# An antibody Fv against a helical patch of integrase

The starting design was an antibody Fv, modelled with its light-chain loops and heavy-chain CDR-H3 against a mostly helical patch of the target, an integrase.

Target sequence: MASYRKRSNGWEYRINYYDSTGKRKPKTKGGFRTKSEAIKAAAEMELKLQDNVNVDEDITLYDYFKQWCEVYKKPTVSKITYKAYINSQRKIELFFGDKKLKSITATEYQRVLNSYAKTHAQDTVERFNVHVKTKIYKI

Starting design: VH: EVQLVQSGAEVKKPGESLKISCKGSGYTFTDNDIGWVRQMPGKGLEWMGFINPNSGSTNYAPSFQGQVTISADKSISTAYLQWSSLKASDTAMYYCARVRQGRPKIGIPSWGQGTLVTVSS VL: DIQMTQSPSSLSASVGDRVTITCRASQSVRFSLAWYQQKPGKAPKLLIYAAGTLQSGVPSRFSGSGSGTDFTLTISSLQPEDFATYYCQQYRSTPWTFGQGTKVEIK

Binder residues carry H: or L: for the heavy or light chain, and target residues have no prefix. Numbering is sequential along each chain rather than following an antibody scheme. All structures and binding outcomes here came from computational prediction, and none was measured.

In CDR-L1, L:Phe31 lay against Tyr62, Ile86, Gln89, Arg90 and Glu93. L:Arg30 formed salt bridges with Asp63, Glu93 and Asp98, and L:Ser32 hydrogen-bonded to Glu93. Elsewhere, L:Arg92 paired with Asp98, L:Thr53 hydrogen-bonded to Arg90, and L:Tyr49 and H:Pro104 rested on Leu94. H:Arg103 touched Phe95 and hydrogen-bonded to the Glu93 backbone.

Each round mutated the parent sequence, meaning the best design so far, and was judged against it.

## CDR-L1 and CDR-H3

Round 1 made L:p.Phe31Val, and predicted affinity fell sharply. The model could no longer place the binder with confidence. Valine is hydrophobic but short, and probably could not cover the surface that the phenyl ring had spanned from Tyr62 to Glu93.

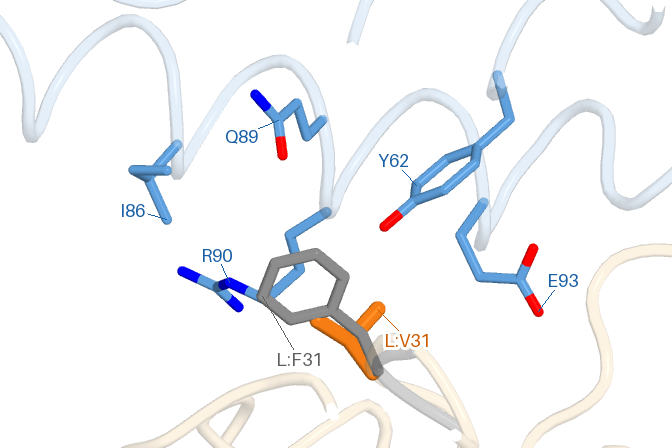
L:p.Phe31Val laid onto the parent's pose near Tyr62, Ile86, Gln89, Arg90 and Glu93, with the old side chain gray, the new one orange and target residues blue. Only one of the repeated predictions is pictured each time, with dashes for its possible hydrogen bonds; the text follows the consensus of the predictions, so the two can differ.

In round 2, H:p.Arg103Ile/L:p.Arg30Phe was strongly disfavored by the calculation. The binder took a different pose: H:Ile103 left Glu93 and Phe95 for Ile15, Glu46, Leu49 and Gln50, while L:Phe30 lay on Asp51. Losing both arginines may have weakened the attraction to the original site's acidic residues, although their separate effects could not be told apart.

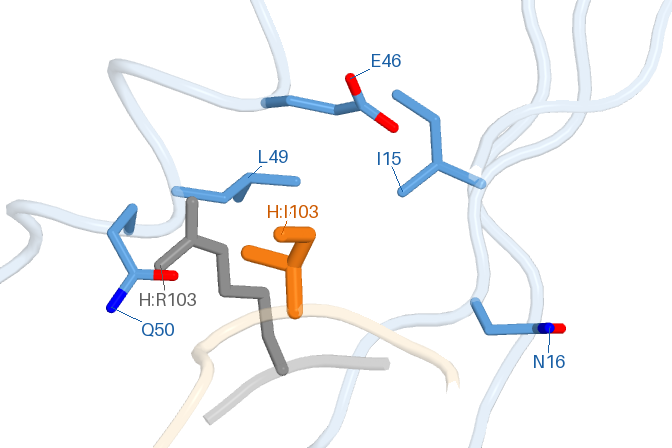
H:p.Arg103Ile near Ile15, Asn16, Glu46, Leu49 and Gln50, with the old binder laid onto the new pose.

For H:p.Arg103Lys/L:p.Phe31Val, in round 3, predicted affinity was much lower. Again no reliable pose emerged. Because the valine had done as much alone, this said little about lysine at H:103.

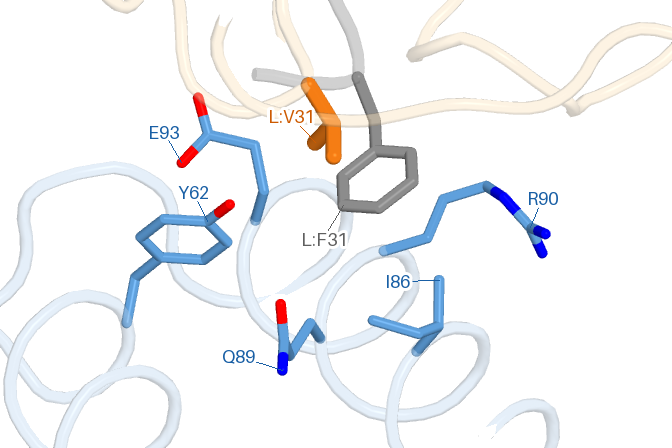
L:p.Phe31Val with target residues Tyr62, Ile86, Gln89, Arg90 and Glu93.

Round 4 tried H:p.Arg103Pro alone; predicted affinity rose, and the variant became the parent sequence. Proline gave up the arginine's hydrogen bond but lay against Phe96 as well as Phe95. New backbone hydrogen bonds linked H:Lys105 to Leu94 and L:Phe31 to Glu93, while L:Phe31 stopped packing against Glu93 and L:Arg30 lost its salt bridge to Asp63. Proline's nonpolar ring suits aromatic neighbors, and its rigidity may have helped seat the loop.

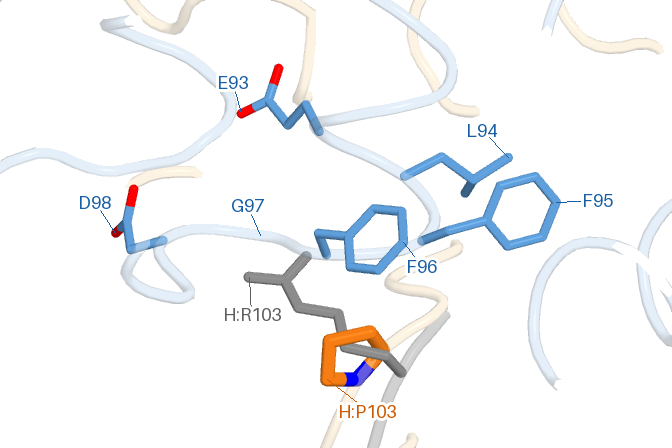
H:p.Arg103Pro beside the target stretch from Glu93 to Asp98.

## CDR-L2 and its neighbors around Arg90 and Leu94

H:p.Pro104Val/L:p.Ala50Ile, in round 5, was expected to reduce affinity greatly. L:Ala50 had only grazed Arg90 and Leu94, whereas isoleucine pressed against them and Glu93. The pose shifted, and H:Val104 met Phe96 instead of the proline's partners, Leu94 and Phe95. H:Pro103 lost Phe95, and H:Lys105 lost its backbone bond. Either the added bulk or a looser CDR-H3 could have been responsible.

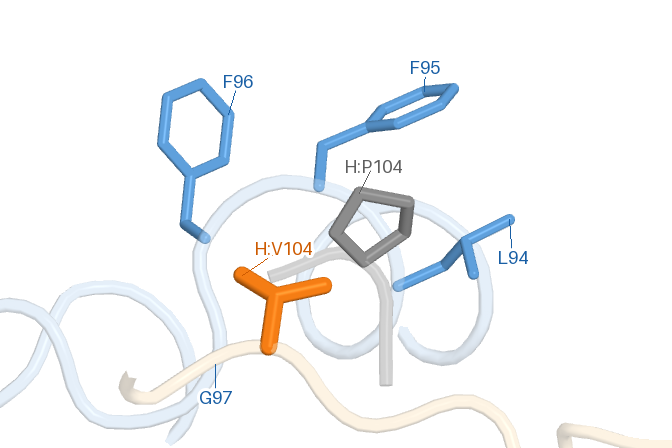
H:p.Pro104Val near Leu94, Phe95, Phe96 and Gly97, with the old binder laid onto the new pose.

Round 6 introduced L:p.Thr53Asp/L:p.Trp96Tyr, which was predicted to be helpful and was carried forward. Threonine's hydrogen bond to Arg90 gave way to salt bridges from aspartate to Arg90 and Lys91. This came despite the loss of H:Pro104's contact with Phe95 and H:Lys105's bond to Leu94. Neither aromatic residue at L:96 touched the target steadily, so charge pairing was the likelier explanation, but the aspartate was never tested alone.

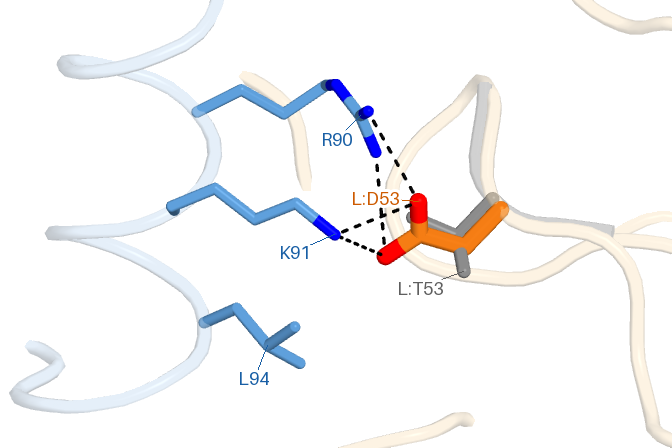
L:p.Thr53Asp with target residues Arg90, Lys91 and Leu94.

With L:p.Gly52Ala in round 7, predicted affinity was essentially unchanged. The added methyl group rested on Arg90, which glycine had hardly reached, but this new contact brought no evident benefit. The parent sequence kept its glycine.

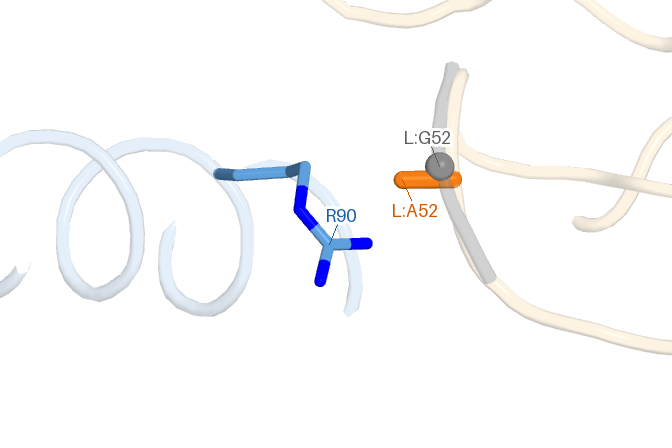
L:p.Gly52Ala beside target residue Arg90.

The calculation strongly disfavored L:p.Ala50Phe in round 8. In the parent sequence, L:Ala50 sat close enough for a backbone hydrogen bond to Arg90; with phenylalanine, the binder had no dependable placement. A ring was probably too large for so close an approach.

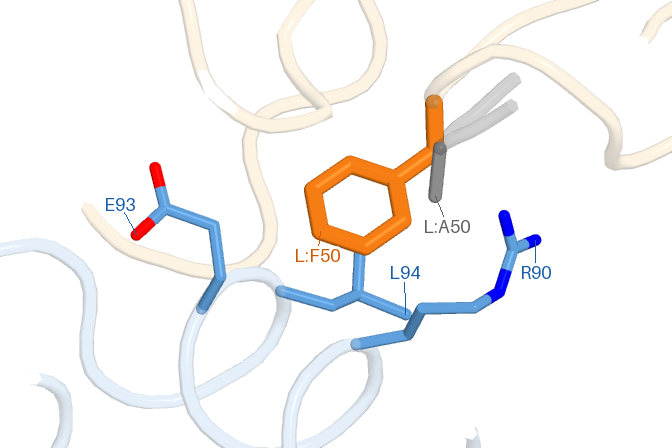
L:p.Ala50Phe with target residues Arg90, Glu93 and Leu94.

## The light-chain loops around Tyr62, Arg90 and Glu93

Round 9 combined L:p.Ser32His/L:p.Gly52Tyr, and predicted affinity fell steeply. Histidine kept serine's hydrogen bond to Glu93 and added packing there, while tyrosine lay on Arg90. However, L:Phe31 traded its contact with Tyr62 for one with Glu93, and L:Ala50 lost its bond to Arg90. One or both larger side chains may have displaced their neighbors.

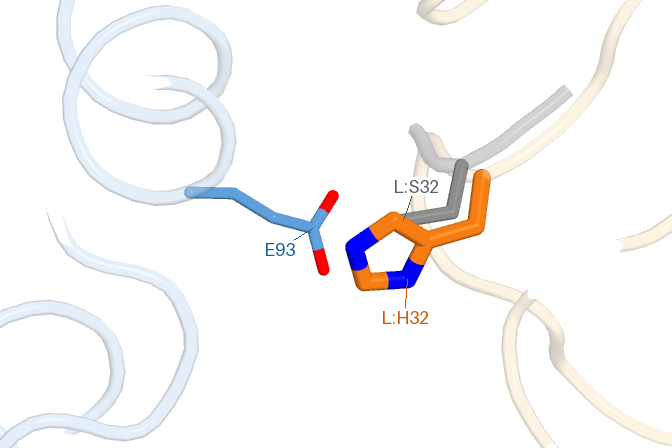
L:p.Ser32His beside target residue Glu93.

L:p.Phe31Gln/L:p.Gly52Asp, in round 10, was predicted to be very harmful. Glutamine hydrogen-bonded to Arg90 but gave up the ring's contacts with Tyr62, Ile86 and Gln89. L:Asp52 formed a salt bridge with Arg90 while L:Asp53 lost its own, so the new charge seemed merely to take over an existing pairing.

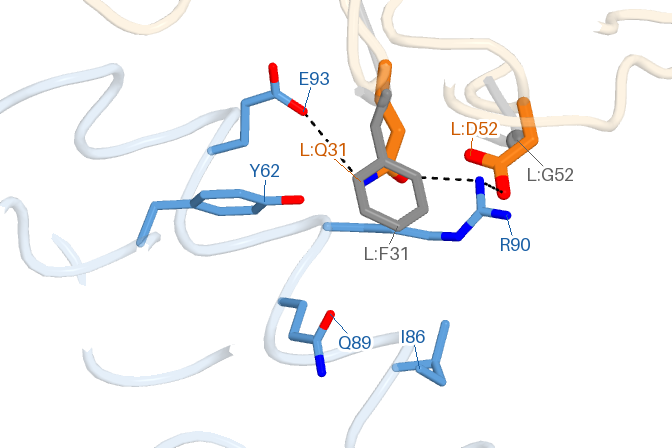
L:p.Phe31Gln/L:p.Gly52Asp with target residues Tyr62, Ile86, Gln89, Arg90 and Glu93.

Round 11's L:p.Arg30Met was predicted to be harmless, though no improvement, and was not kept. Methionine preserved the packing against Tyr62 and Glu93 but lost the salt bridges that arginine made in this parent, to Asp63 and Asp98. The long side chain therefore seemed to matter more than its charge.

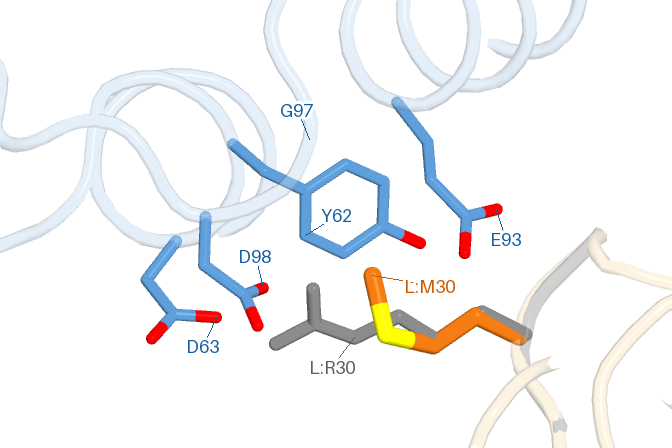
L:p.Arg30Met with target residues Tyr62, Asp63, Glu93, Gly97 and Asp98.

In round 12, L:p.Phe31Trp/L:p.Gly52Arg left predicted affinity about level, and the parent sequence stayed. Tryptophan retained Tyr62, Ile86 and Arg90, exchanged packing on Gln89 for Glu93, and added a hydrogen bond to Tyr62. L:Arg52 lay against Arg90, bringing like charges together. Another aromatic ring appeared acceptable at L:31, although a gain from one mutation could have masked a cost from the other.

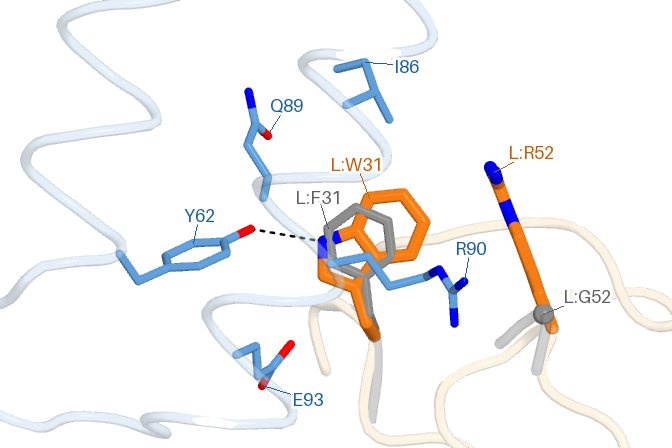
L:p.Phe31Trp/L:p.Gly52Arg with target residues Tyr62, Ile86, Gln89, Arg90 and Glu93.

Predicted affinity was lower for L:p.Asp53Leu/L:p.Arg92Gly in round 13. Leucine touched Arg90 and Lys91 but could not pair with their charges, and glycine abandoned the salt bridge to Asp98. New packing of H:Pro104 on Phe95 and L:Ala50 on Arg90 apparently did not compensate. The cost could not be divided between the two sites.

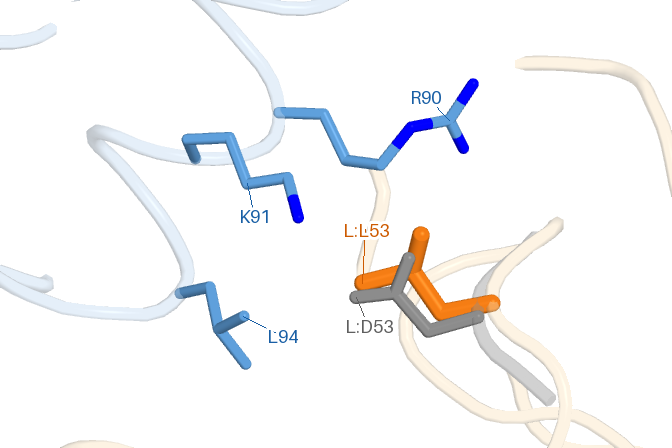
L:p.Asp53Leu with target residues Arg90, Lys91 and Leu94.

Round 14 tested L:p.Ser32Asn, which the calculation treated as neutral, so serine remained. Asparagine maintained the hydrogen bond to Glu93 and also packed against it, while L:Phe31 swapped its backbone bond to that residue for packing. Either small polar side chain seemed adequate.

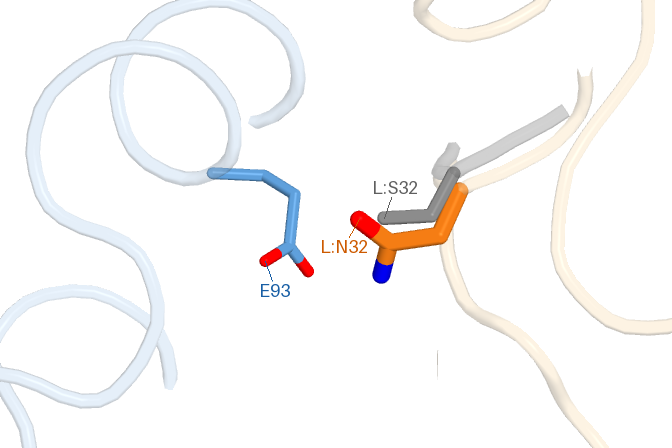
L:p.Ser32Asn beside target residue Glu93.

## Both chains along the helix from Ile86 to Phe96

H:p.Lys105Leu/L:p.Ala50Val, in round 15, was expected to enhance affinity and became the parent sequence. H:Lys105 had scarcely touched Leu94, but with leucine the backbone-to-backbone hydrogen bond returned. L:Val50 kept the backbone bond to Arg90 and added packing against Arg90 and Leu94. Valine may have filled a space too tight for isoleucine or phenylalanine, though neither mutation's contribution was isolated.

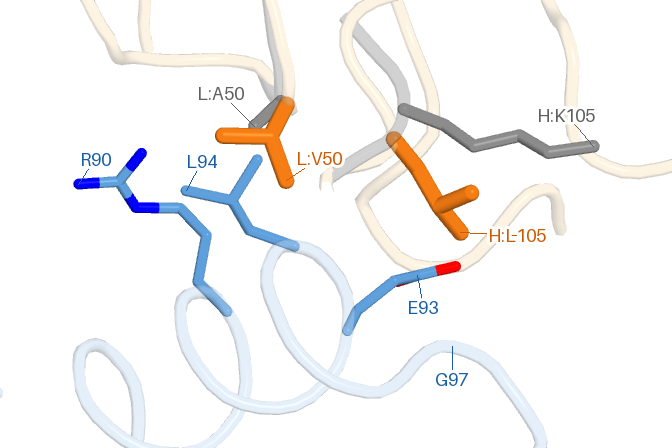
H:p.Lys105Leu/L:p.Ala50Val with target residues Arg90, Glu93, Leu94 and Gly97.

Round 16 made H:p.Pro103Val/L:p.Phe31Glu, and predicted affinity fell. Valine still lay on Phe95 and Phe96, while glutamate hydrogen-bonded to Tyr62 and Gln89 but lost Ile86. The pose shifted, adding contacts from H:Pro104, H:Leu105 and L:Arg30 but breaking the L:Asp53 salt bridge to Arg90. Replacing a ring with an acid beside Glu93 was a plausible cause, as was losing proline's rigidity.

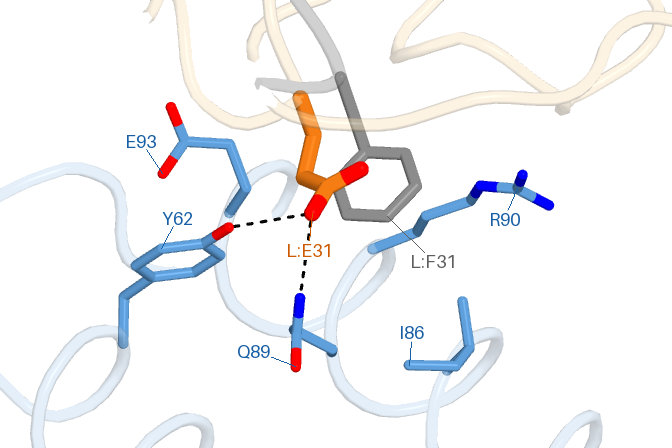
L:p.Phe31Glu with target residues Tyr62, Ile86, Gln89, Arg90 and Glu93.

For L:p.Phe31Gln/L:p.Arg92Gln, in round 17, predicted affinity was far lower. The pose moved, and L:Gln31 retained only its packing on Tyr62 and Arg90. L:Gln92 merely brushed Glu93 and Asp98, with no salt bridge. Both the missing ring and the missing charge may have contributed.

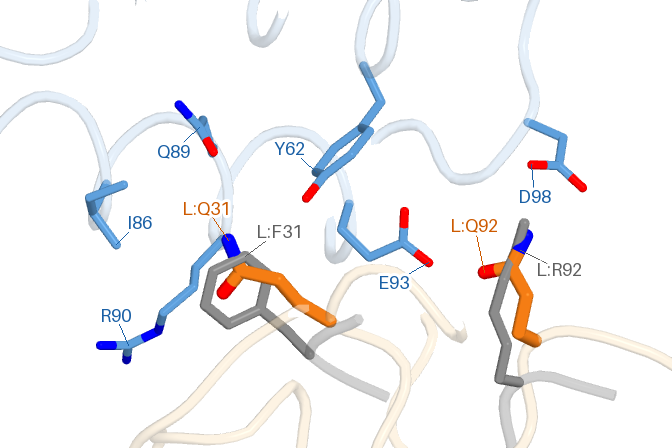
L:p.Phe31Gln/L:p.Arg92Gln with target residues Tyr62, Ile86, Gln89, Arg90, Glu93 and Asp98.

## The interface as a whole

The best design was the one from round 15, carrying H:p.Arg103Pro/H:p.Lys105Leu/L:p.Ala50Val/L:p.Thr53Asp/L:p.Trp96Tyr. Its predicted affinity was far higher than that of the starting design, and its interface was modelled with confidence.

Final design: VH: EVQLVQSGAEVKKPGESLKISCKGSGYTFTDNDIGWVRQMPGKGLEWMGFINPNSGSTNYAPSFQGQVTISADKSISTAYLQWSSLKASDTAMYYCARVRQGPPLIGIPSWGQGTLVTVSS VL: DIQMTQSPSSLSASVGDRVTITCRASQSVRFSLAWYQQKPGKAPKLLIYVAGDLQSGVPSRFSGSGSGTDFTLTISSLQPEDFATYYCQQYRSTPYTFGQGTKVEIK

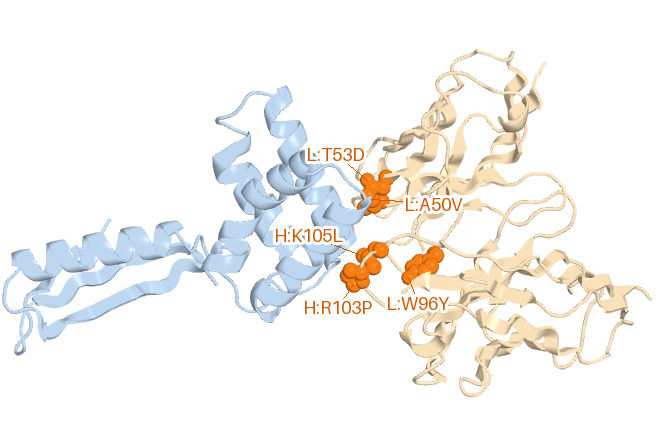
The final complex, with the target pale blue, the binder pale orange and side chains that differ from the start as orange spheres.

The predictions favored an aromatic ring at L:31, covering Tyr62, Ile86 and Arg90. Every variant with a nonaromatic residue there fared worse, although only valine was tested alone. Beside it, they favored a long side chain at L:30, not necessarily charged, and a small hydrogen-bonding partner for Glu93 at L:32.

Around Leu94, Phe95 and Phe96, the calculation favored compact nonpolar contacts. Proline at H:103 was the only gain traced to a single mutation. The best design also placed H:Pro104, L:Tyr49 and L:Val50 against Leu94, with H:Leu105 bonded to its backbone. Its charges complemented the target's, with L:Asp53 facing Arg90 and Lys91, and L:Arg92 facing Asp98.

The predictions argued against losing the L:31 ring, going larger than valine at L:50, enlarging L:32 and L:52 to rings together, or stripping both L:53 and L:92 of charge. Extra contacts were favored only in designs that kept the binder seated on this helix with its aromatic packing and complementary charges in place.